Nanobody variants against the BRCT domain of Nitrosomonas europaea DNA ligase

Target, the DNA ligase BRCT domain: RTNLAVPGKTFVLTGTLPTMTRDQAKNRIEQQGGKVTGSVSSATSYVVAGSDPGSKYARAIELGIPVLDEDQLLSLLRDTSSSE

Starting nanobody: EVQLVESGGGVVQPGGSLRLSCAASGFTSSWSQMYWYRQAAGIERELIASIMGNGNTYYVDSVKGRFTISRDNSENTMYLQMNSLRAEDTGLYYCAKQGIIIDTYYHTPTMSAYWGQGTLVTVSS

The two are predicted to dock like this:
Amino acid sequence: RTNLAVPGKTFVLTGTLPTMTRDQAKNRIEQQGGKVTGSVSSATSYVVAGSDPGSKYARAIELGIPVLDEDQLLSLLRDTSSSE
Amino acid sequence: EVQLVESGGGVVQPGGSLRLSCAASGFTSSWSQMYWYRQAAGIERELIASIMGNGNTYYVDSVKGRFTISRDNSENTMYLQMNSLRAEDTGLYYCAKQGIIIDTYYHTPTMSAYWGQGTLVTVSS
Repeated sequence: RTNLAVPGKTFVLTGTLPTMTRDQAKNRIEQQGGKVTGSVSSATSYVVAGSDPGSKYARAIELGIPVLDEDQLLSLLRDTSSSE
Repeated sequence: EVQLVESGGGVVQPGGSLRLSCAASGFTSSWSQMYWYRQAAGIERELIASIMGNGNTYYVDSVKGRFTISRDNSENTMYLQMNSLRAEDTGLYYCAKQGIIIDTYYHTPTMSAYWGQGTLVTVSS
């Protein structure tokens, strides 16, 4: 309960992830205390980009928002897991 | 030290092709994104293409289908193949690189960004 990996962090998903759907990625993020929103803003913590990402990817780069791939997302979620 | 050096710019007629290179040195990153930006006279620098560490690519609509970004197996050199060039493609082309390392102690990513000096592309009849 107290070992959330991304408490209070806001995510935007764009493109197609190699091993999971956007709904699956959203569920994993929310299980770790994060929130998934539909648009990129200066308040966005991370953008997760799969293949063929759209305009949300470009917006993230314009705003200086960290852009992660699926492996980096999983590393972020795993490195702070309750198993530690 | 971290360095990005662009090359391959020049003068070409409309409809022509150019291949830009960006040589990156001094990096020890396990993951990074690399970008091509362009800047026309009197306009802000704009993102035109990117390639991610896993090989995923992104293109803005104005270059989609005409430009191809690639990276060699060493991931130390990025290329931009520009086909079907137009007068509006004229500008100074920059490469940039973003490094992200997830800090296992603080469980947060650390970001860095680096820029090259640019290579000039002129498309004129």

All structures and binding effects described here were computed, and none was measured. Target residues are labelled as such throughout; all others belong to the nanobody.

The site had two adjoining parts. In one, S50, M52 and Y58 of CDR2 gathered around target Y57, while framework residues Y35 and L47 rested against target I61. In the other, CDR3 lay across a largely nonpolar surface that included target Y46, P66, L68 and L76. Between them, Q33 of CDR1 hydrogen bonded to target Y57 and to the backbone of target V67. Each design was made from, and compared with, the best sequence up to that point, called the baseline.

Design 1. Q33->T was predicted to be damaging. With threonine at this CDR1 position the nanobody could not be placed reliably, so there were no new contacts to inspect. Threonine can form hydrogen bonds, but it is shorter than glutamine and probably could not span the distance to target Y57 and V67.

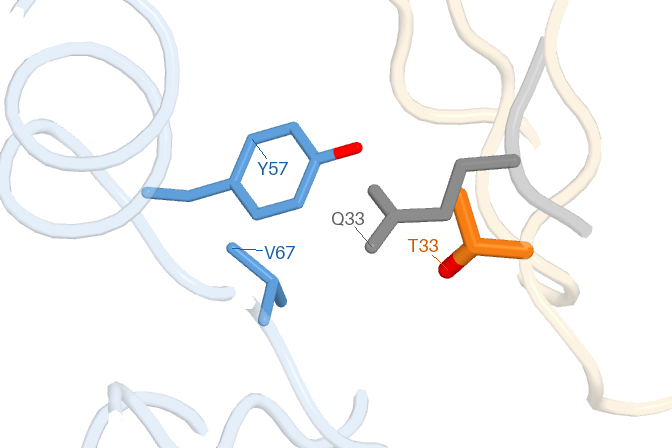
Q33->T near target Y57 and V67, with the old side chain in gray, the new one in orange and target residues in blue. Here and below, any dashes link polar atoms that lie close in one sampled model; the text counts only contacts that most of the models share.

Design 2. Predicted affinity was lower for Q33->V/S50->Y. Both original side chains had hydrogen bonded to target Y57, and without them the binding mode was uncertain. Valine has no polar group to offer, and tyrosine may have been too large for the serine's space, but the two effects could not be separated.

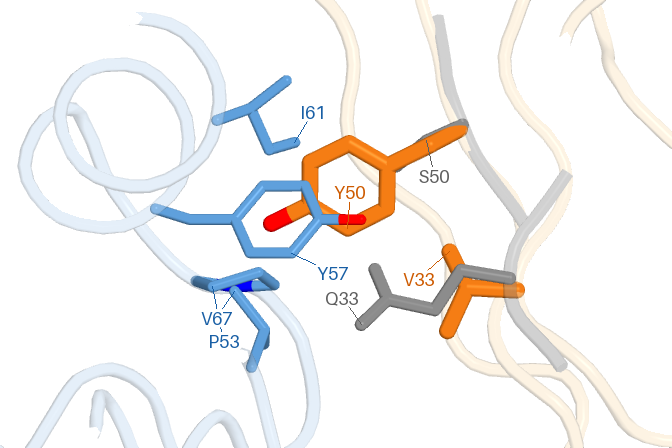
Q33->V/S50->Y laid onto the earlier design's pose, with target P53, Y57, I61 and V67.

Design 3. W31->K, in CDR1, was predicted to be advantageous and became the baseline. Tryptophan had leaned on target Q72, whereas lysine found no consistent partner, and H107 also lost its contact with target T80. The contacts therefore did not explain the gain. One possibility is that a positive charge suited the neighbourhood of the acidic target residues D69 and D71.

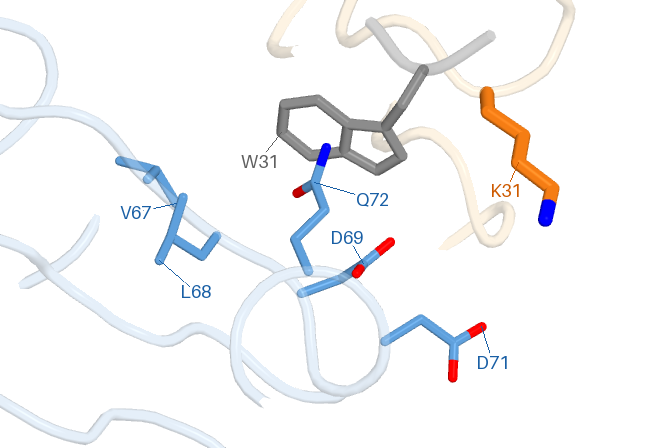
W31->K beside target V67, L68, D69, D71 and Q72.

Design 4. With P109->Y, predicted affinity was higher, and the swap was carried forward. Proline at this CDR3 position had touched only target Y46; tyrosine kept that contact and extended to target P66. Elsewhere, I100 picked up target V67, while H107 lost a hydrogen bond to the backbone of target R78. The larger ring plausibly covered the nonpolar surface more completely.

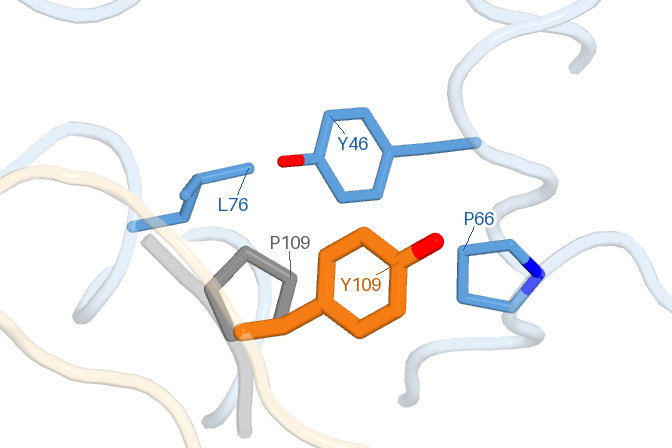
P109->Y with target Y46, P66 and L76.

Design 5. The CDR3 swap M111->Y was predicted to be harmful. Tyrosine lay against target P66 as methionine had, so the ring added no new partner, and I100 lost contact with target V67. A flexible methionine may have fitted this spot with less disturbance to the rest of the loop.

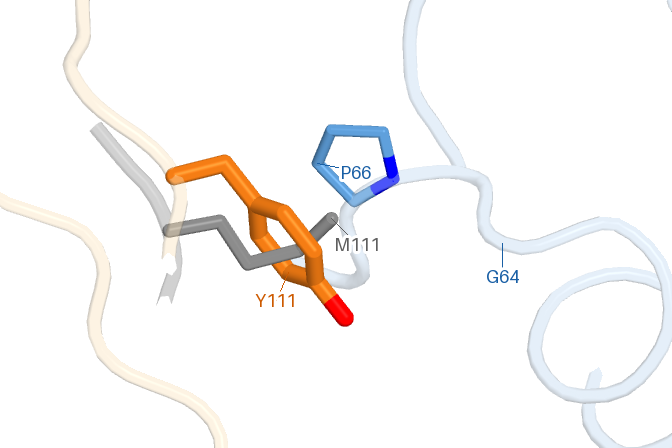
M111->Y next to target G64 and P66.

Design 6. H107->Q, also in CDR3, lowered predicted affinity. In the baseline, histidine sat against target A5 and hydrogen bonded to the backbone of target L76. Glutamine instead bonded to the backbone of target A5 and touched target P7. N56, T104 and M111 gained contacts, but I100 came away from target V67 and L68, and L47 from target A58. The new interactions apparently did not make up for the lost histidine bond and nonpolar packing.

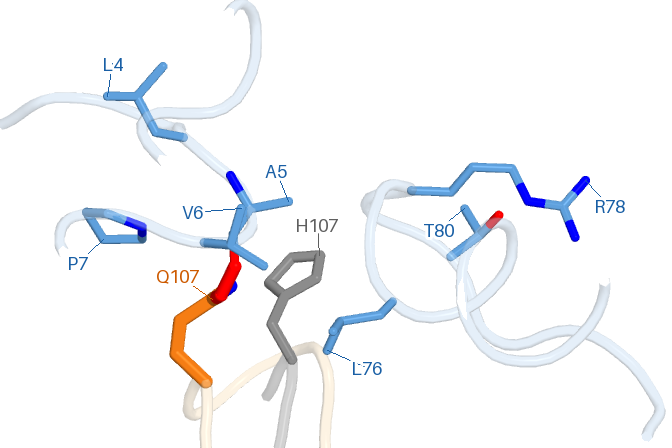
H107->Q among target residues including A5, P7, L76 and R78.

Design 7. I100->V was predicted to be severely damaging. This CDR3 isoleucine had contacted target P66, V67 and L68, with its backbone hydrogen bonded to target Q72. Valine, just one carbon smaller, only grazed target L68 and Q72. I102 also lost target S75 and L76, and H107 lost its bond to target L76, although Q98 and Y109 made new contacts. The spread of these changes suggested that isoleucine helped seat the whole loop.

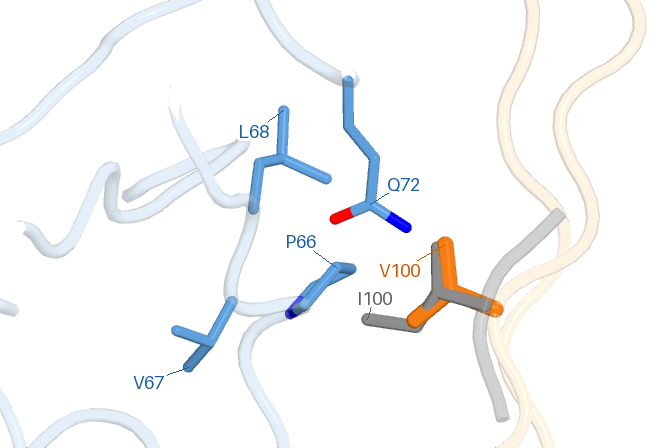
I100->V with target P66, V67, L68 and Q72.

Design 8. Predicted affinity was much lower with M52->I in CDR2. Methionine had lain against target P53 and Y57, while isoleucine made only glancing contact with the latter. A new contact between Y58 and target G54 did not compensate. Both side chains are hydrophobic and similar in size, so the reach of the unbranched chain was probably what mattered.

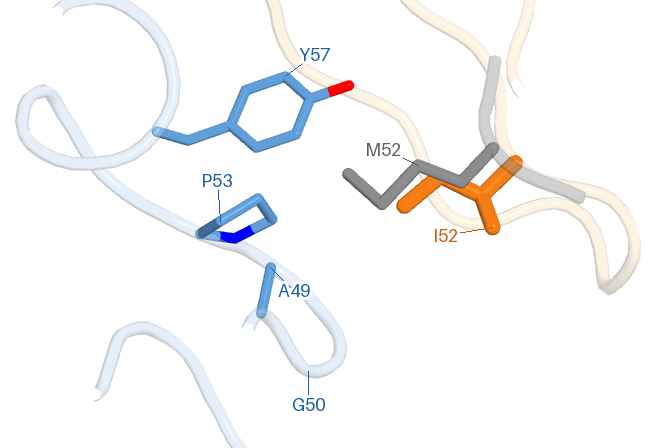
M52->I near target A49, G50, P53 and Y57.

Design 9. S50->D was predicted to be very harmful. The CDR2 serine had both touched and hydrogen bonded to target Y57, and the aspartate variant gave no dependable model of the complex. A likely cause was the cost of stripping water from a charged group beside target Y57 and I61.

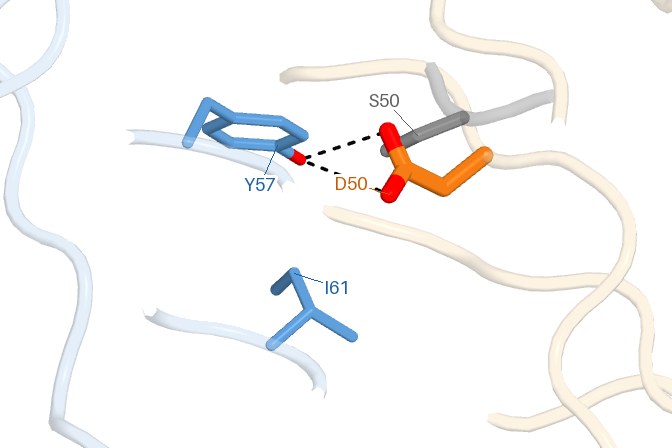
S50->D beside target Y57 and I61.

Design 10. G99->D was predicted to be helpful and joined K31 and Y109 in the baseline. Neither glycine nor aspartate made a lasting contact with the target, leaving the result unexplained at the interface. Replacing a flexible glycine next to I100 might have steadied CDR3, but that is conjecture.

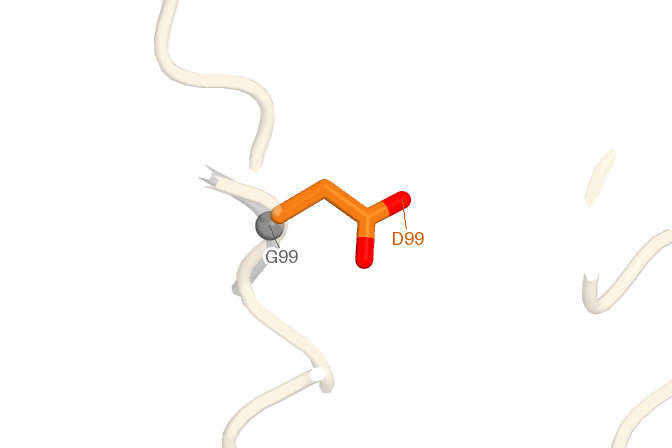
G99->D, with no target residue close enough to be drawn.

Design 11. The paired swaps Y109->L/M111->N gave lower predicted affinity. Leucine retained target Y46 and P66 and added target L68, and asparagine still met target P66. H107 gained a hydrogen bond to the backbone of target R78, while I100 lost its backbone bond to target Q72. Losing the aromatic ring, placing a polar amide against the target's proline, or both could have been responsible.

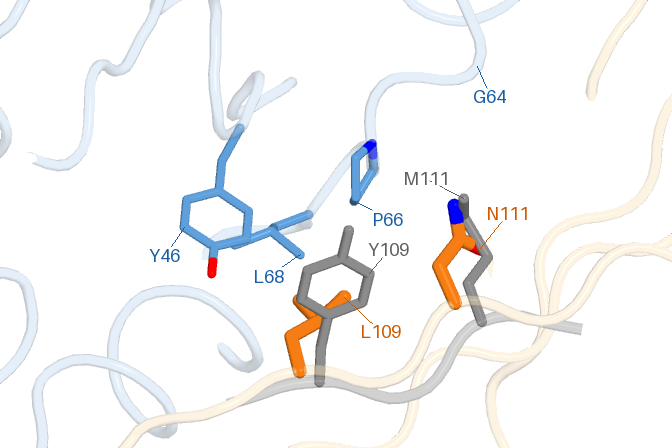
Y109->L/M111->N with target Y46, G64, P66 and L68.

Design 12. S50->D, now on the baseline carrying D99, was again predicted to be strongly damaging. This time the complex could be modelled, and aspartate kept both the hydrogen bond and the packing with target Y57. The contacts alone thus gave no reason for the loss, which was consistent with a penalty for burying charge where a neutral hydroxyl had sufficed.

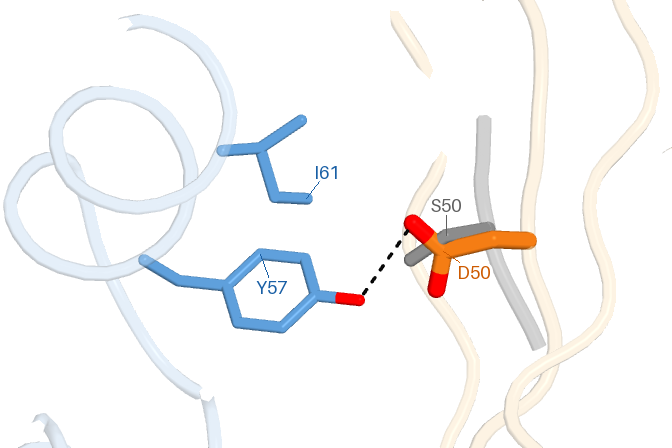
S50->D with target Y57 and I61.

Design 13. T104->L, in CDR3, was predicted to be harmful. Threonine had rested on target R78, and leucine met target D79 instead. The hydrogen bonds from I100 to target Q72 and from H107 to target L76 disappeared, as did the contact of I102 with target S75. A larger hydrophobic group seemed to suit this charged edge poorly and may have shifted the loop.

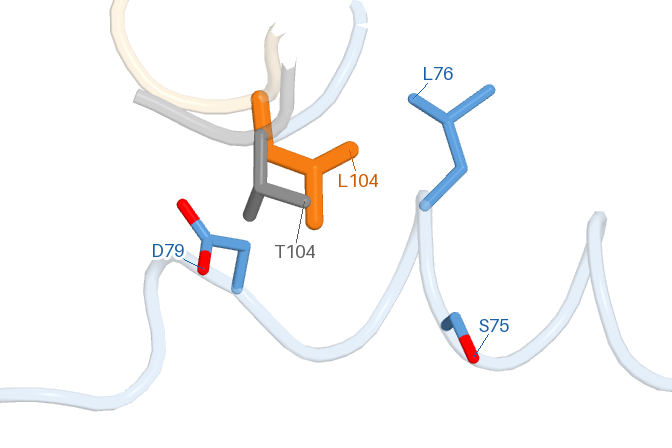
T104->L near target S75, L76 and D79, with the old binder laid onto the new pose.

Design 14. For H107->N, predicted affinity was lower. Histidine's contacts with target A5 and L76 gave way to a hydrogen bond from the asparagine's backbone to target K9. I102 took over target L68 from I100 but left target S75, and I100 lost its bond to target Q72. Since neither amide tried here reproduced the histidine's contacts, the shape of its ring probably mattered.

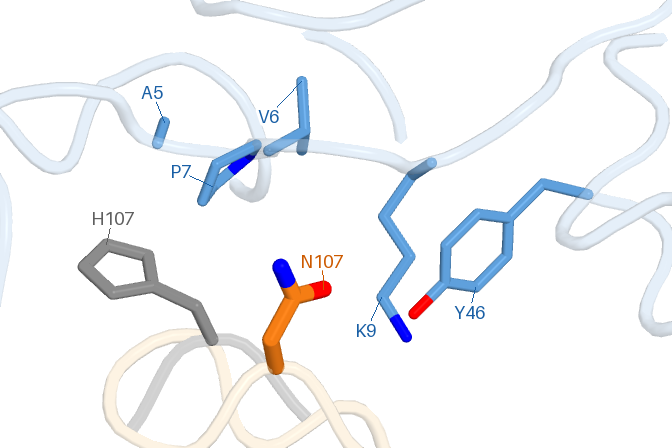
H107->N near target A5, V6, P7, K9 and Y46, with the old binder laid onto the new pose.

Design 15. Q98->T/T104->E was predicted to be advantageous, and both CDR3 swaps entered the baseline. Position 98 had no persistent target contact before or after. At 104, where threonine had simply touched target R78, glutamate formed a salt bridge with it, hydrogen bonded to target S75 and packed against both. That charge pairing was an attractive explanation, but neither swap was tried alone, so a contribution from T98 could not be excluded.

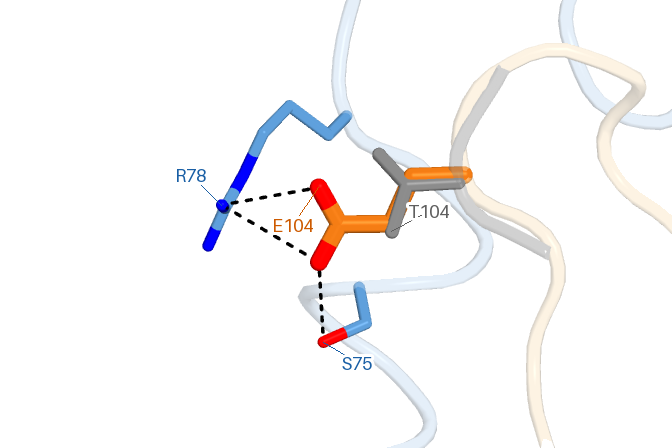
T104->E with target S75 and R78.

Design 16. M111->R was predicted to be damaging, so methionine stayed. Arginine gave up the contact with target P66 and merely brushed target G64. I100 lost target L68 and its bond to target Q72, from which I102 also withdrew. A long, charged side chain was presumably a poor match for the nonpolar proline ring.

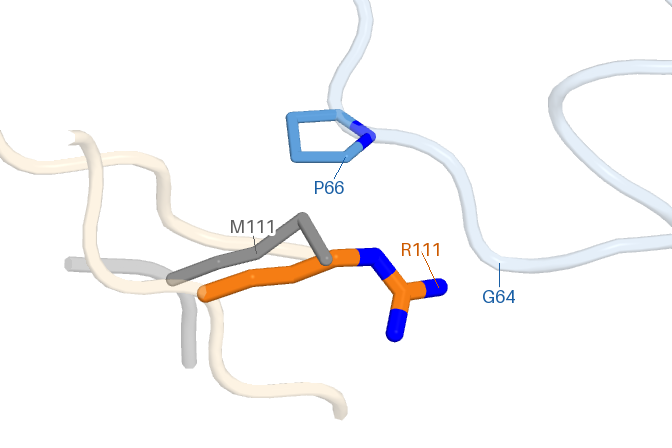
M111->R next to target G64 and P66.

The best sequence overall was design 15, which carried W31->K/Q98->T/G99->D/T104->E/P109->Y. Its predicted affinity was much higher than that of the starting nanobody, and its interface was modelled with confidence.

Final nanobody: EVQLVESGGGVVQPGGSLRLSCAASGFTSSKSQMYWYRQAAGIERELIASIMGNGNTYYVDSVKGRFTISRDNSENTMYLQMNSLRAEDTGLYYCAKTDIIIDEYYHTYTMSAYWGQGTLVTVSS

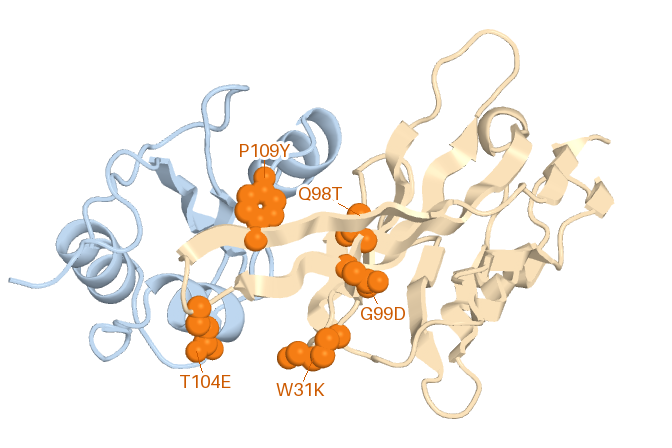
The whole final complex, with the target in pale blue, the binder in pale orange and side chains that differ from the start as orange spheres.

Against this target, the predictions favored a closely fitted, uncharged centre. Around target Y57, that meant a small neutral serine at 50 and an unbranched methionine at 52, with glutamine at 33 reaching the backbone of target V67. On the CDR3 side, they favored isoleucine at 100 over target P66 and L68, histidine at 107 bonded to the backbone of target L76, tyrosine at 109 across target Y46 and P66, and methionine at 111. Y35, L47, N56, Y58 and I102 also lined the interface but were never varied.

Charge fitted best at the rim, where the final model paired K31 with target D69 and E104 with target R78; D99 was favored without any steady contact. The largest predicted losses came from putting aspartate at 50, branching the side chain at 52 and shortening the one at 100. The predictions also argued against leucine at 104, amides at 107, and tyrosine or arginine at 111, each of which cost I100 part of its hold on the target.